Recognition of a mannitol-specific enzyme IIA by a nanobody

The surface that this nanobody covers consists of a largely nonpolar helical face and the loops beside it, which offer hydrophobic side chains as well as backbone groups for hydrogen bonding. It belongs to the mannitol-specific phosphotransferase enzyme IIA component of Absicoccus. Every structure and binding outcome described here comes from computational prediction, not measurement.

Target sequence: MMEELLKENISIETEPKSKTVIIQELGNRLCQSGYTDQAYTDAMLATEKMYETVVGFGLAIPHGQSDTVHHSGMAIMAFPQGTIWDDQIVKMVIALAAKERDHLRMLTDIAIVCSGQEEVNQLACSSIDTIAQAFTAKE

Starting nanobody: QLQLVESGGGLVQAGGSLRLSCTASGSANAMGWFRQGPGKEREFVAVIWVVQGIKYYVDSVKGRFTISRDNAKNTLYLQMNSLKSEDTAVYYCAADIYGTYDFDYWGKGTRVTVSS

Predicted complex (target, then binder):
């Protein structure tokens, strides 16, 4: 089975980026890695128009309707210095592409890893290897 | 022994709105809404992770339903807008205490009927 997070889909960003640019780049990674059709980027943008996917810990989890998701997976941008997302400072953006059967599990895994502000801050300042390991410590 | 008590169900015309409430007797890792329509299996509707504030919705309700929680009252809400006949179901509040994404605690349900 395909891994749900590839190290090549994790990046550490030294410059801020807008919400739209972040979603477009992460959607491209999901598509190029075979998790989704390219249309999934538009699905994520559509969801952001319906409600915000940013949470109060500097974490955002853009996601869209699952009909163009072929394999469940995620792509990550870490911003050690933060970026502005809907007038909030975000340090971790996790784009989630989940099939219906996987979304509760994957969101629970994200919630466990990103359990609070301190945890998100520490992860955002971590190496790609450390970020990848945080999400592959199965359970 | 977590207890969950739903309220707010009723009869509403298609296109209308309804707000469901669920009062919990204690804390949970995640709380959510599920529904069971006539002759159908229970299906996921929406979930919120209590501490993190992460929210997720089944595709068919995205943009129409909003899950929220009042921490002080330990109460979960589901705001349902633009209701369709397909939304007719018994709605159940559920809680996952253990972080296993298995919802072990359930309310008795509140009935929502959407008329055309």
């Amino acid at each position: 089975m395909m891994e749900e997070l590839l190290k090549e889909n994790i990046s550490i960003e030294t410059e801020p980026k807008s919400k739209t640019v972040i979603i477009q780049e992460l959607g491209n990674r999901l598509c190029q890695s075979g998790y989704t059709d390219q249309a999934y980027t538009d699905a994520m943008l559509a969801t952001e128009k319906m409600y915000e996917t940013v949470v109060g810990f500097g974490l955002a989890i853009p996601h869209g309707q699952s009909d163009t998701v072929h394999h469940s997976g995620m792509a990550i941008m870490a911003f050690p210095q933060g970026t502005i997302w809907d007038d909030q400072i975000v340090k971790m953006v996790i784009a989630l592409a989940a099939k219906e059967r996987d979304h509760l599990r994957m969101l629970t895994d994200i919630a466990i890893v990103c359990s609070g502000q301190e945890e998100v801050n520490q992860l955002a300042c971590s190496s790609i290897d450390t970020i990848a390991q945080a999400f592959t410590a199965k359970e | 022994q977590l207890q969950l008590v739903e309220s707010g169900g009723g009869l509403v015309q298609a296109g209308g709105s309804l707000r469901l409430s669920c009062t919990a007797s204690g804390s949970a890792n995640a709380m959510g809404w599920f529904r069971q329509g006539p002759g159908k299996e229970r299906e996921f509707v929406a979930v919120i992770w209590v501490v993190q504030g992460i929210k997720y919705y089944v595709d068919s309700v995205k943009g129409r339903f909003t899950i929220s929680r009042d921490n002080a009252k330990n109460t979960l809400y589901l705001q349902m807008n633009s209701l369709k006949s397909e939304d007719t179901a018994v709605y159940y509040c559920a809680a996952d205490i253990y972080g296993t994404y298995d919802f072990d605690y359930w309310g008795k349900g509140t009935r929502v009927t959407v008329s055309s």

Residues are numbered sequentially along each chain, not by an antibody scheme. At the start, binder Phe44 and Val47 meet target Leu104, binder Trp49 covers target Leu107, Thr108 and Ala111, and binder Tyr101 lies against target Arg105 and Thr108. Binder Gln52, Ile54 and Tyr56 bridge the helix and the loops, while binder Asp59 and Lys62 form hydrogen bonds with the target loop from Gly64 to Ser66. Each candidate is made from the best design so far and compared with it, and its substitutions are carried forward only where stated.

Adding W49R and Q52F to the binder is predicted to make binding far weaker. The candidate has no reliable placement on the target. It replaces the broad indole over target Leu107 and Ala111 with a flexible, charged chain, and removes binder Gln52, which hydrogen-bonds to the backbone of target Ala111. Either change could be responsible.

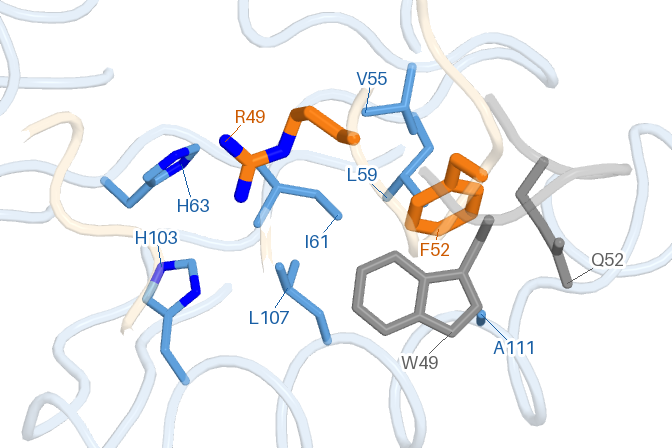
W49R and Q52F near target Ile61, Leu107 and Ala111, with old side chains gray, new ones orange and target residues blue. These views use one predicted model apiece and draw its polar contacts as dashes; the text goes by what most predictions agree on, which may be fewer bonds.

For this binder, W49P greatly hinders predicted binding, and no dependable complex emerges. Proline cannot span target Leu107, Thr108 and Ala111 as tryptophan does. It also lacks a backbone NH, so both lost contact and a distorted binder strand are plausible causes.

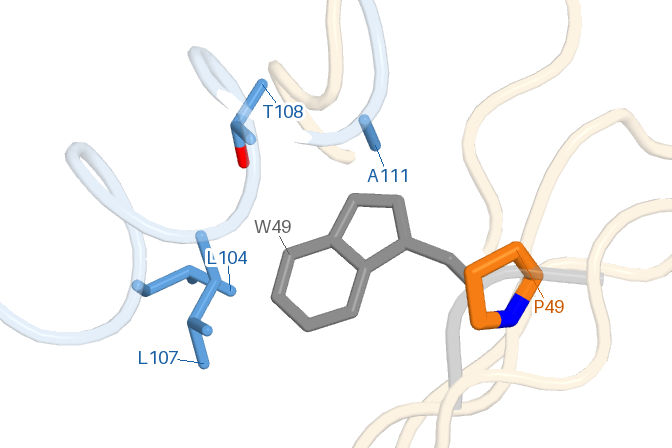
W49P beside target Leu104, Leu107, Thr108 and Ala111.

Relative to the best design so far, W49S with Q52F seems to strongly disfavor formation of the modelled complex. The binder's position becomes uncertain. Serine is probably too small to cover the helix around target Leu107, but its effect cannot be separated from the loss of the binder's Gln52 amide.

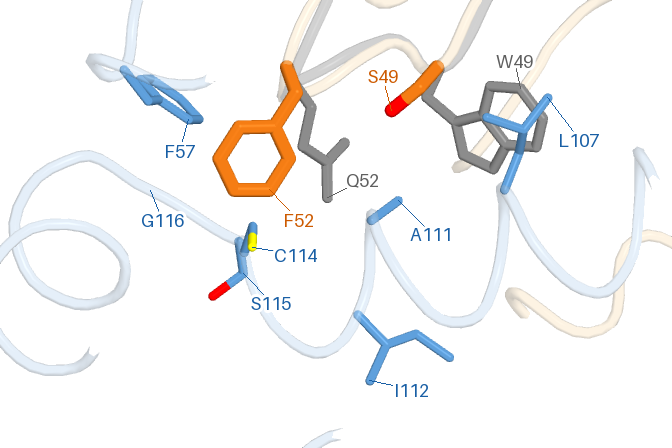
W49S and Q52F, laid onto the earlier design's pose, near target Phe57, Leu107 and Ala111.

V47I with G99T appears to have almost no effect on predicted binding. Binder Ile47 meets target Leu104 as valine does, and binder Thr99 rests against target Ile112, which glycine only grazes. That gain may be offset elsewhere, since binder Val51 leaves target Phe57 and binder Asp59 loses its backbone hydrogen bond to target Gln65. The starting design remains the reference.

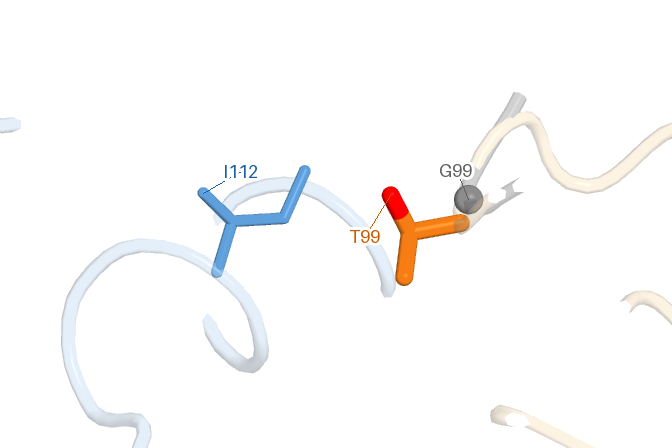
G99T beside target Ile112.

The next candidate carries W49Y and G99E, and it is predicted to bind more tightly than the best design so far. Binder Tyr49 preserves the contacts with target Leu107, Thr108 and Ala111, and adds hydrogen bonds to the backbone of target Leu104 and Thr108 and to the Thr108 side chain. A ring tipped with a hydroxyl seems well matched to this mix of nonpolar and polar groups. Binder Glu99 also reaches target Ile112, and binder Phe103 now meets target Leu104. Neither substitution can be credited alone, and both are carried forward.

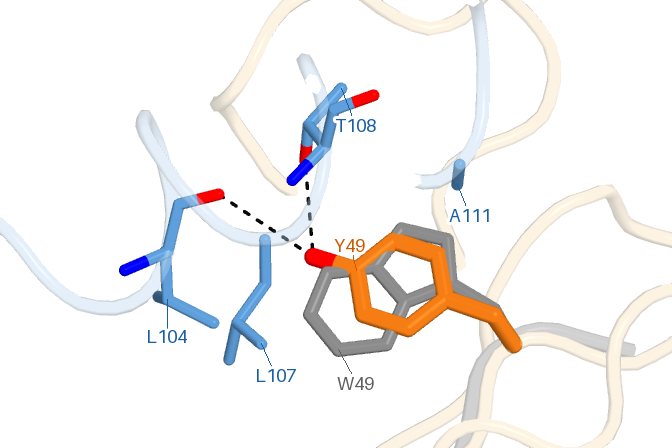
W49Y beside target Leu104, Leu107, Thr108 and Ala111.

Predicted affinity after Q52T and I54V is sharply reduced. In the best design so far, binder Gln52 touches target Phe57, hydrogen-bonds to the backbone of target Ala111 and pairs its own backbone with that of target Gly56. Binder Ile54 fits among target Val55, Ile61 and Ala111. The shorter replacements may fail to reach across this junction, although the complex is too uncertain to show their contacts.

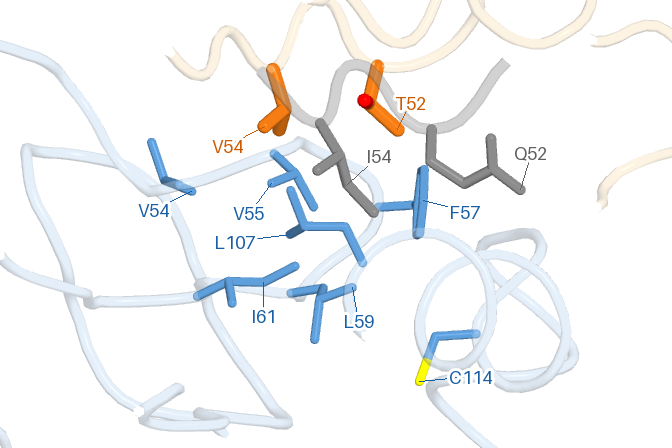
Q52T and I54V near target Val55, Phe57 and Ile61.

Adding Q52F alone is expected to make binding much weaker. The ring finds nonpolar partners in target Val55, Leu59, Ile61, Ile110 and Ala111, but the hydrogen bonds to target Gly56 and Ala111 disappear. The whole binder shifts, drawing its Phe44 and Val47 away from target Leu104. A good local fit for the ring apparently comes at the expense of the wider interface.

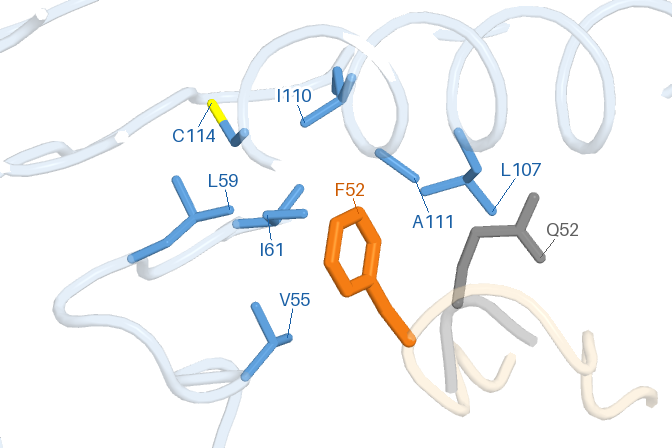
Q52F among target Val55, Leu59, Ile61 and Ile110, with the old binder laid onto the new pose.

For this binder, Y49M with K55G severely hinders computed binding. Binder Met49 retains only the contact with target Ala111 and none of the tyrosine's hydrogen bonds. Binder Lys55 merely brushes target His63, but glycine may loosen the binder loop, which would fit the loss of the backbone bond between binder Gln52 and target Gly56. The share due to each substitution is unknown.

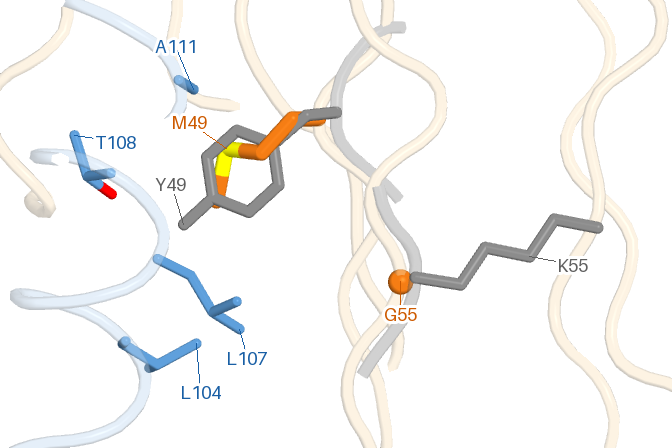
Y49M and K55G with target Leu104, Leu107, Thr108 and Ala111.

Relative to the best design so far, D96N is predicted to favor complex formation, and it is kept. Neither aspartate nor asparagine makes lasting contact with the target here. Elsewhere, binder Gln52 gains a hydrogen bond to the backbone of target Cys114, while binder Glu99 leaves target Ile112. Removing a charge may alter how the binder loop settles, but contacts at the substituted position do not explain the result.

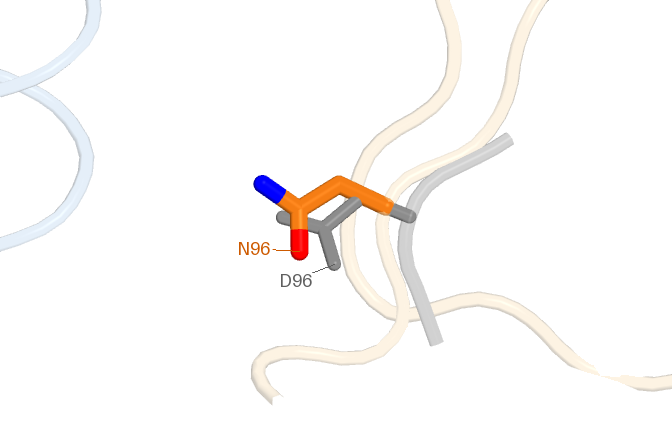
D96N, with no target residue close enough to be drawn.

N29F with E99Y appears to improve modelled binding, and both substitutions are carried forward. Neither outgoing residue has a steady partner on the target. Binder Phe29 now lies against target Thr108 and Ala111, extending the nonpolar cover of the helix, whereas binder Tyr99 only skims target Ile112. The contacts suggest a larger role for the phenylalanine, though it is not tested alone.

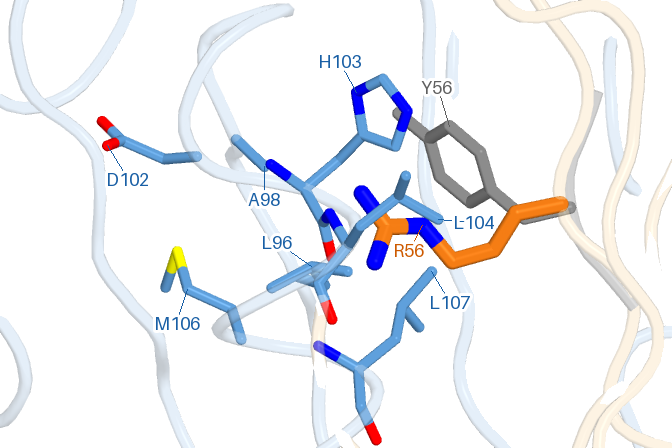
G53F and Y56R are considered in this view through Y56R, laid onto the earlier design's pose near target His103 and Leu107.

Just before that pair, on the design that has newly acquired D96N, comes the candidate with G53F and Y56R, which is predicted to bind far more weakly and is not kept. It has no trustworthy placement. Binder Tyr56 normally rests against target His63, His103 and Leu107, a site that may suit a flat ring better than a charged chain. Binder Gly53 only grazes target Val55, and a bulky residue there may strain the turn. Either change could account for the loss. N29F and E99Y are therefore added to a design that retains binder Gly53 and Tyr56.

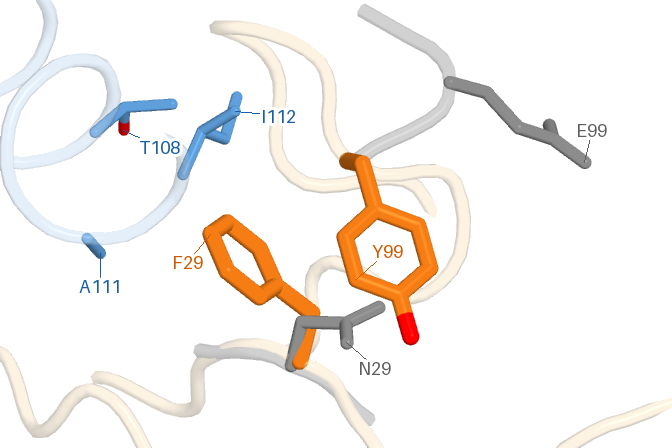
N29F and E99Y near target Thr108, Ala111 and Ile112.

In the design that now includes N29F and E99Y, predicted affinity after F103L is reduced. Binder Phe103 reaches target Leu104, whereas leucine has no stable contact, probably because it is shorter. Binder Tyr99 settles against target Ile112, but binder Asp59 loses its backbone hydrogen bond to target Gln65.

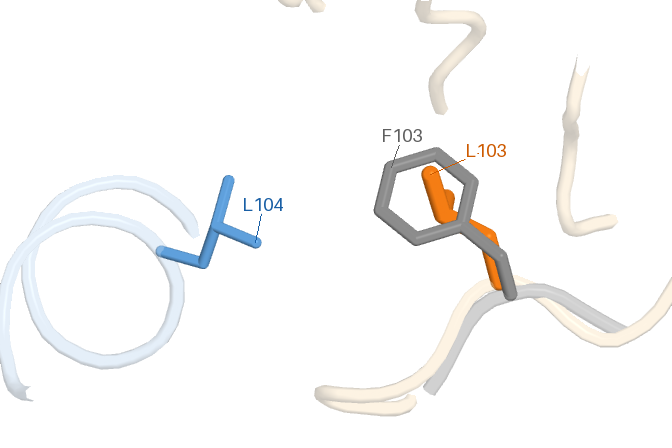
F103L beside target Leu104.

Adding Y49V and Y101F is expected to make binding far weaker. Binder Val49 scarcely reaches target Ala111 and makes none of the tyrosine's hydrogen bonds to the helix. Binder Phe101 lies against target Leu104 and Arg105, giving up the contact with target Thr108 and the hydrogen bond that Tyr101 makes to target Asp109. Both hydroxyls go at once, so their contributions cannot be separated.

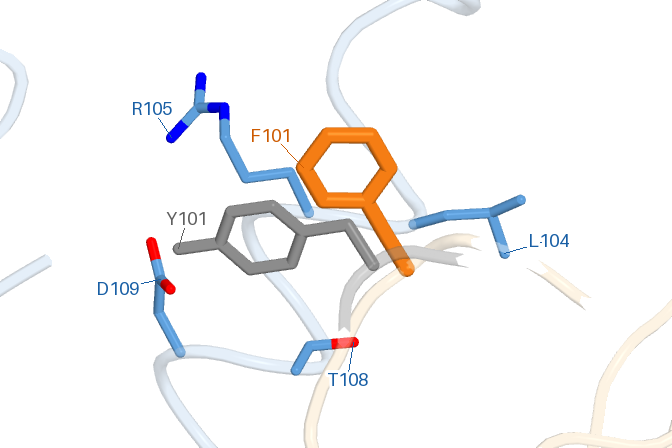
Y101F near target Leu104, Arg105, Thr108 and Asp109.

For this binder, V47M with Q52L greatly hinders predicted binding, leaving no well-defined complex. Leucine is close to glutamine in size but has no amide to offer the backbone of target Ala111 and Cys114. The longer methionine may also fit less well than valine against target Leu104.

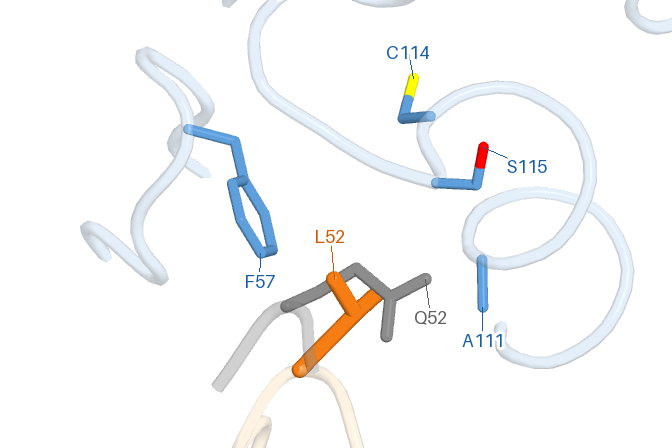
Q52L near target Phe57, Ala111, Cys114 and Ser115.

Relative to the best design so far, Y99H seems to leave computed complex formation about the same, and it is not kept. Histidine, like tyrosine, only brushes target Ile112, which binder Phe29 now also contacts. The result suggests that binder position 99 is peripheral.

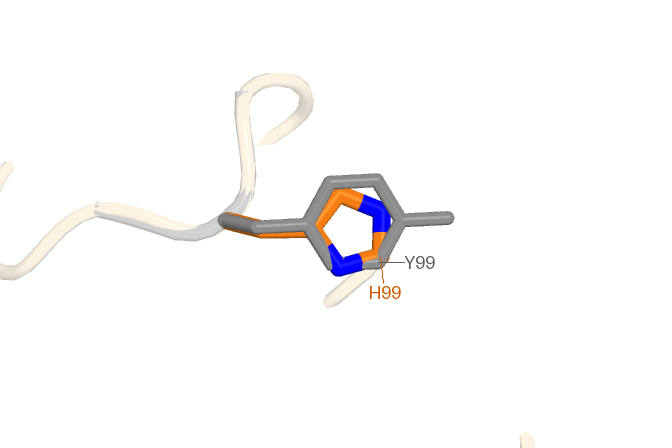
Y99H, with no target residue close enough to be drawn.

Q52F with I54S appears to impair predicted binding severely, and the binder cannot be placed with confidence. Q52F is already costly alone in an earlier candidate. Serine additionally removes the nonpolar bulk that sits among target Val55, Ile61 and Ala111, and any room it makes for the ring brings no rescue.

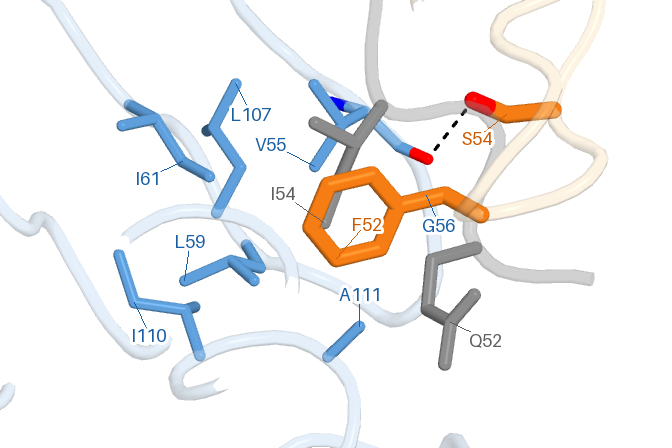
Q52F and I54S near target Val55, Gly56, Ile61 and Ala111.

The candidate carrying V47L is predicted to bind more loosely than the best design so far. Leucine still meets target Leu104, but polar contacts change farther away. Binder Gln52 loses its hydrogen bond to target Cys114. Binder Asp59 loses bonds to target Gln65 and Ser66 and gains one to the backbone of target Asp67, bringing like charges together. A new bond from binder Tyr56 to target Ser66 evidently does not compensate. Leucine's different branching may nudge the interface out of alignment.

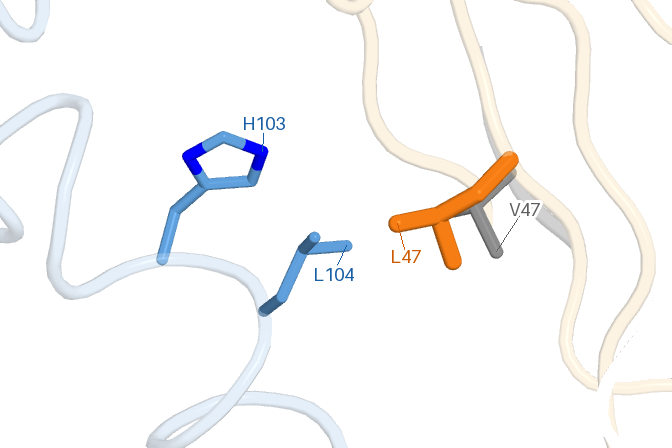
V47L beside target His103 and Leu104.

Expected affinity after Q52Y and Y101W is greatly reduced. Binder Tyr52 enters the nonpolar site that phenylalanine occupies in the Q52F candidate, keeping a hydrogen bond to target Cys114 but losing those to target Gly56 and Ala111. The binder again shifts, and its Phe44 and Val47 leave target Leu104. Binder Trp101 touches target Arg101 in place of Arg105, Thr108 and Asp109. The resemblance to Q52F implicates the new tyrosine, though the tryptophan may contribute.

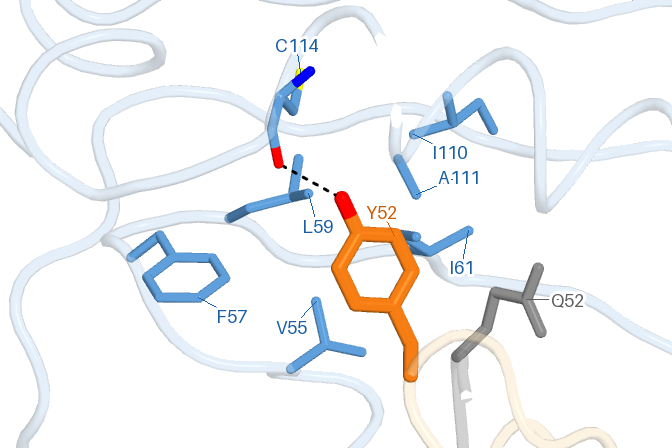
Q52Y near target Val55, Ile61, Ile110 and Cys114, with the old binder laid onto the new pose.

The best design overall differs from the start by N29F, W49Y, D96N and G99Y. It is predicted to bind far better than the starting nanobody, and its interface is modelled with confidence.

Final nanobody: QLQLVESGGGLVQAGGSLRLSCTASGSAFAMGWFRQGPGKEREFVAVIYVVQGIKYYVDSVKGRFTISRDNAKNTLYLQMNSLKSEDTAVYYCAANIYYTYDFDYWGKGTRVTVSS

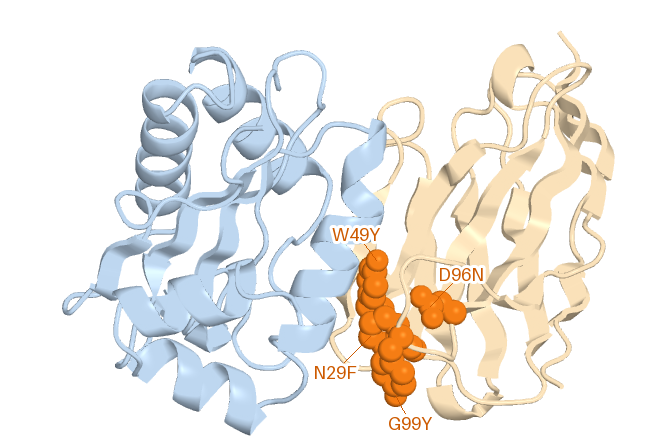
The whole final complex, with the target pale blue, the binder pale orange and side chains that differ from the start as orange spheres.

The predictions favor a binder that covers the target helix with aromatic rings and meets its polar groups with hydrogen bonds. Binder Tyr49 does both around target Thr108, flanked by binder Phe29 and by binder Tyr101, which bonds to target Asp109. Target Leu104 is best served by phenylalanines at binder positions 44 and 103 and a beta-branched residue at 47. Between helix and loops, the favored arrangement is glutamine at binder position 52, bonding to the target backbone, supported by binder Ile54 and Tyr56. Binder position 96 favors asparagine over aspartate, for reasons the contacts leave open, and position 99 tolerates varied side chains.

The predictions disfavor leucine at binder positions 47 and 103, and every candidate that removes the ring at 49 or the glutamine at 52 fares far worse, although most of those carry a second substitution. An aromatic ring at 52 is particularly to be avoided, since its new nonpolar contacts come with a displaced binder.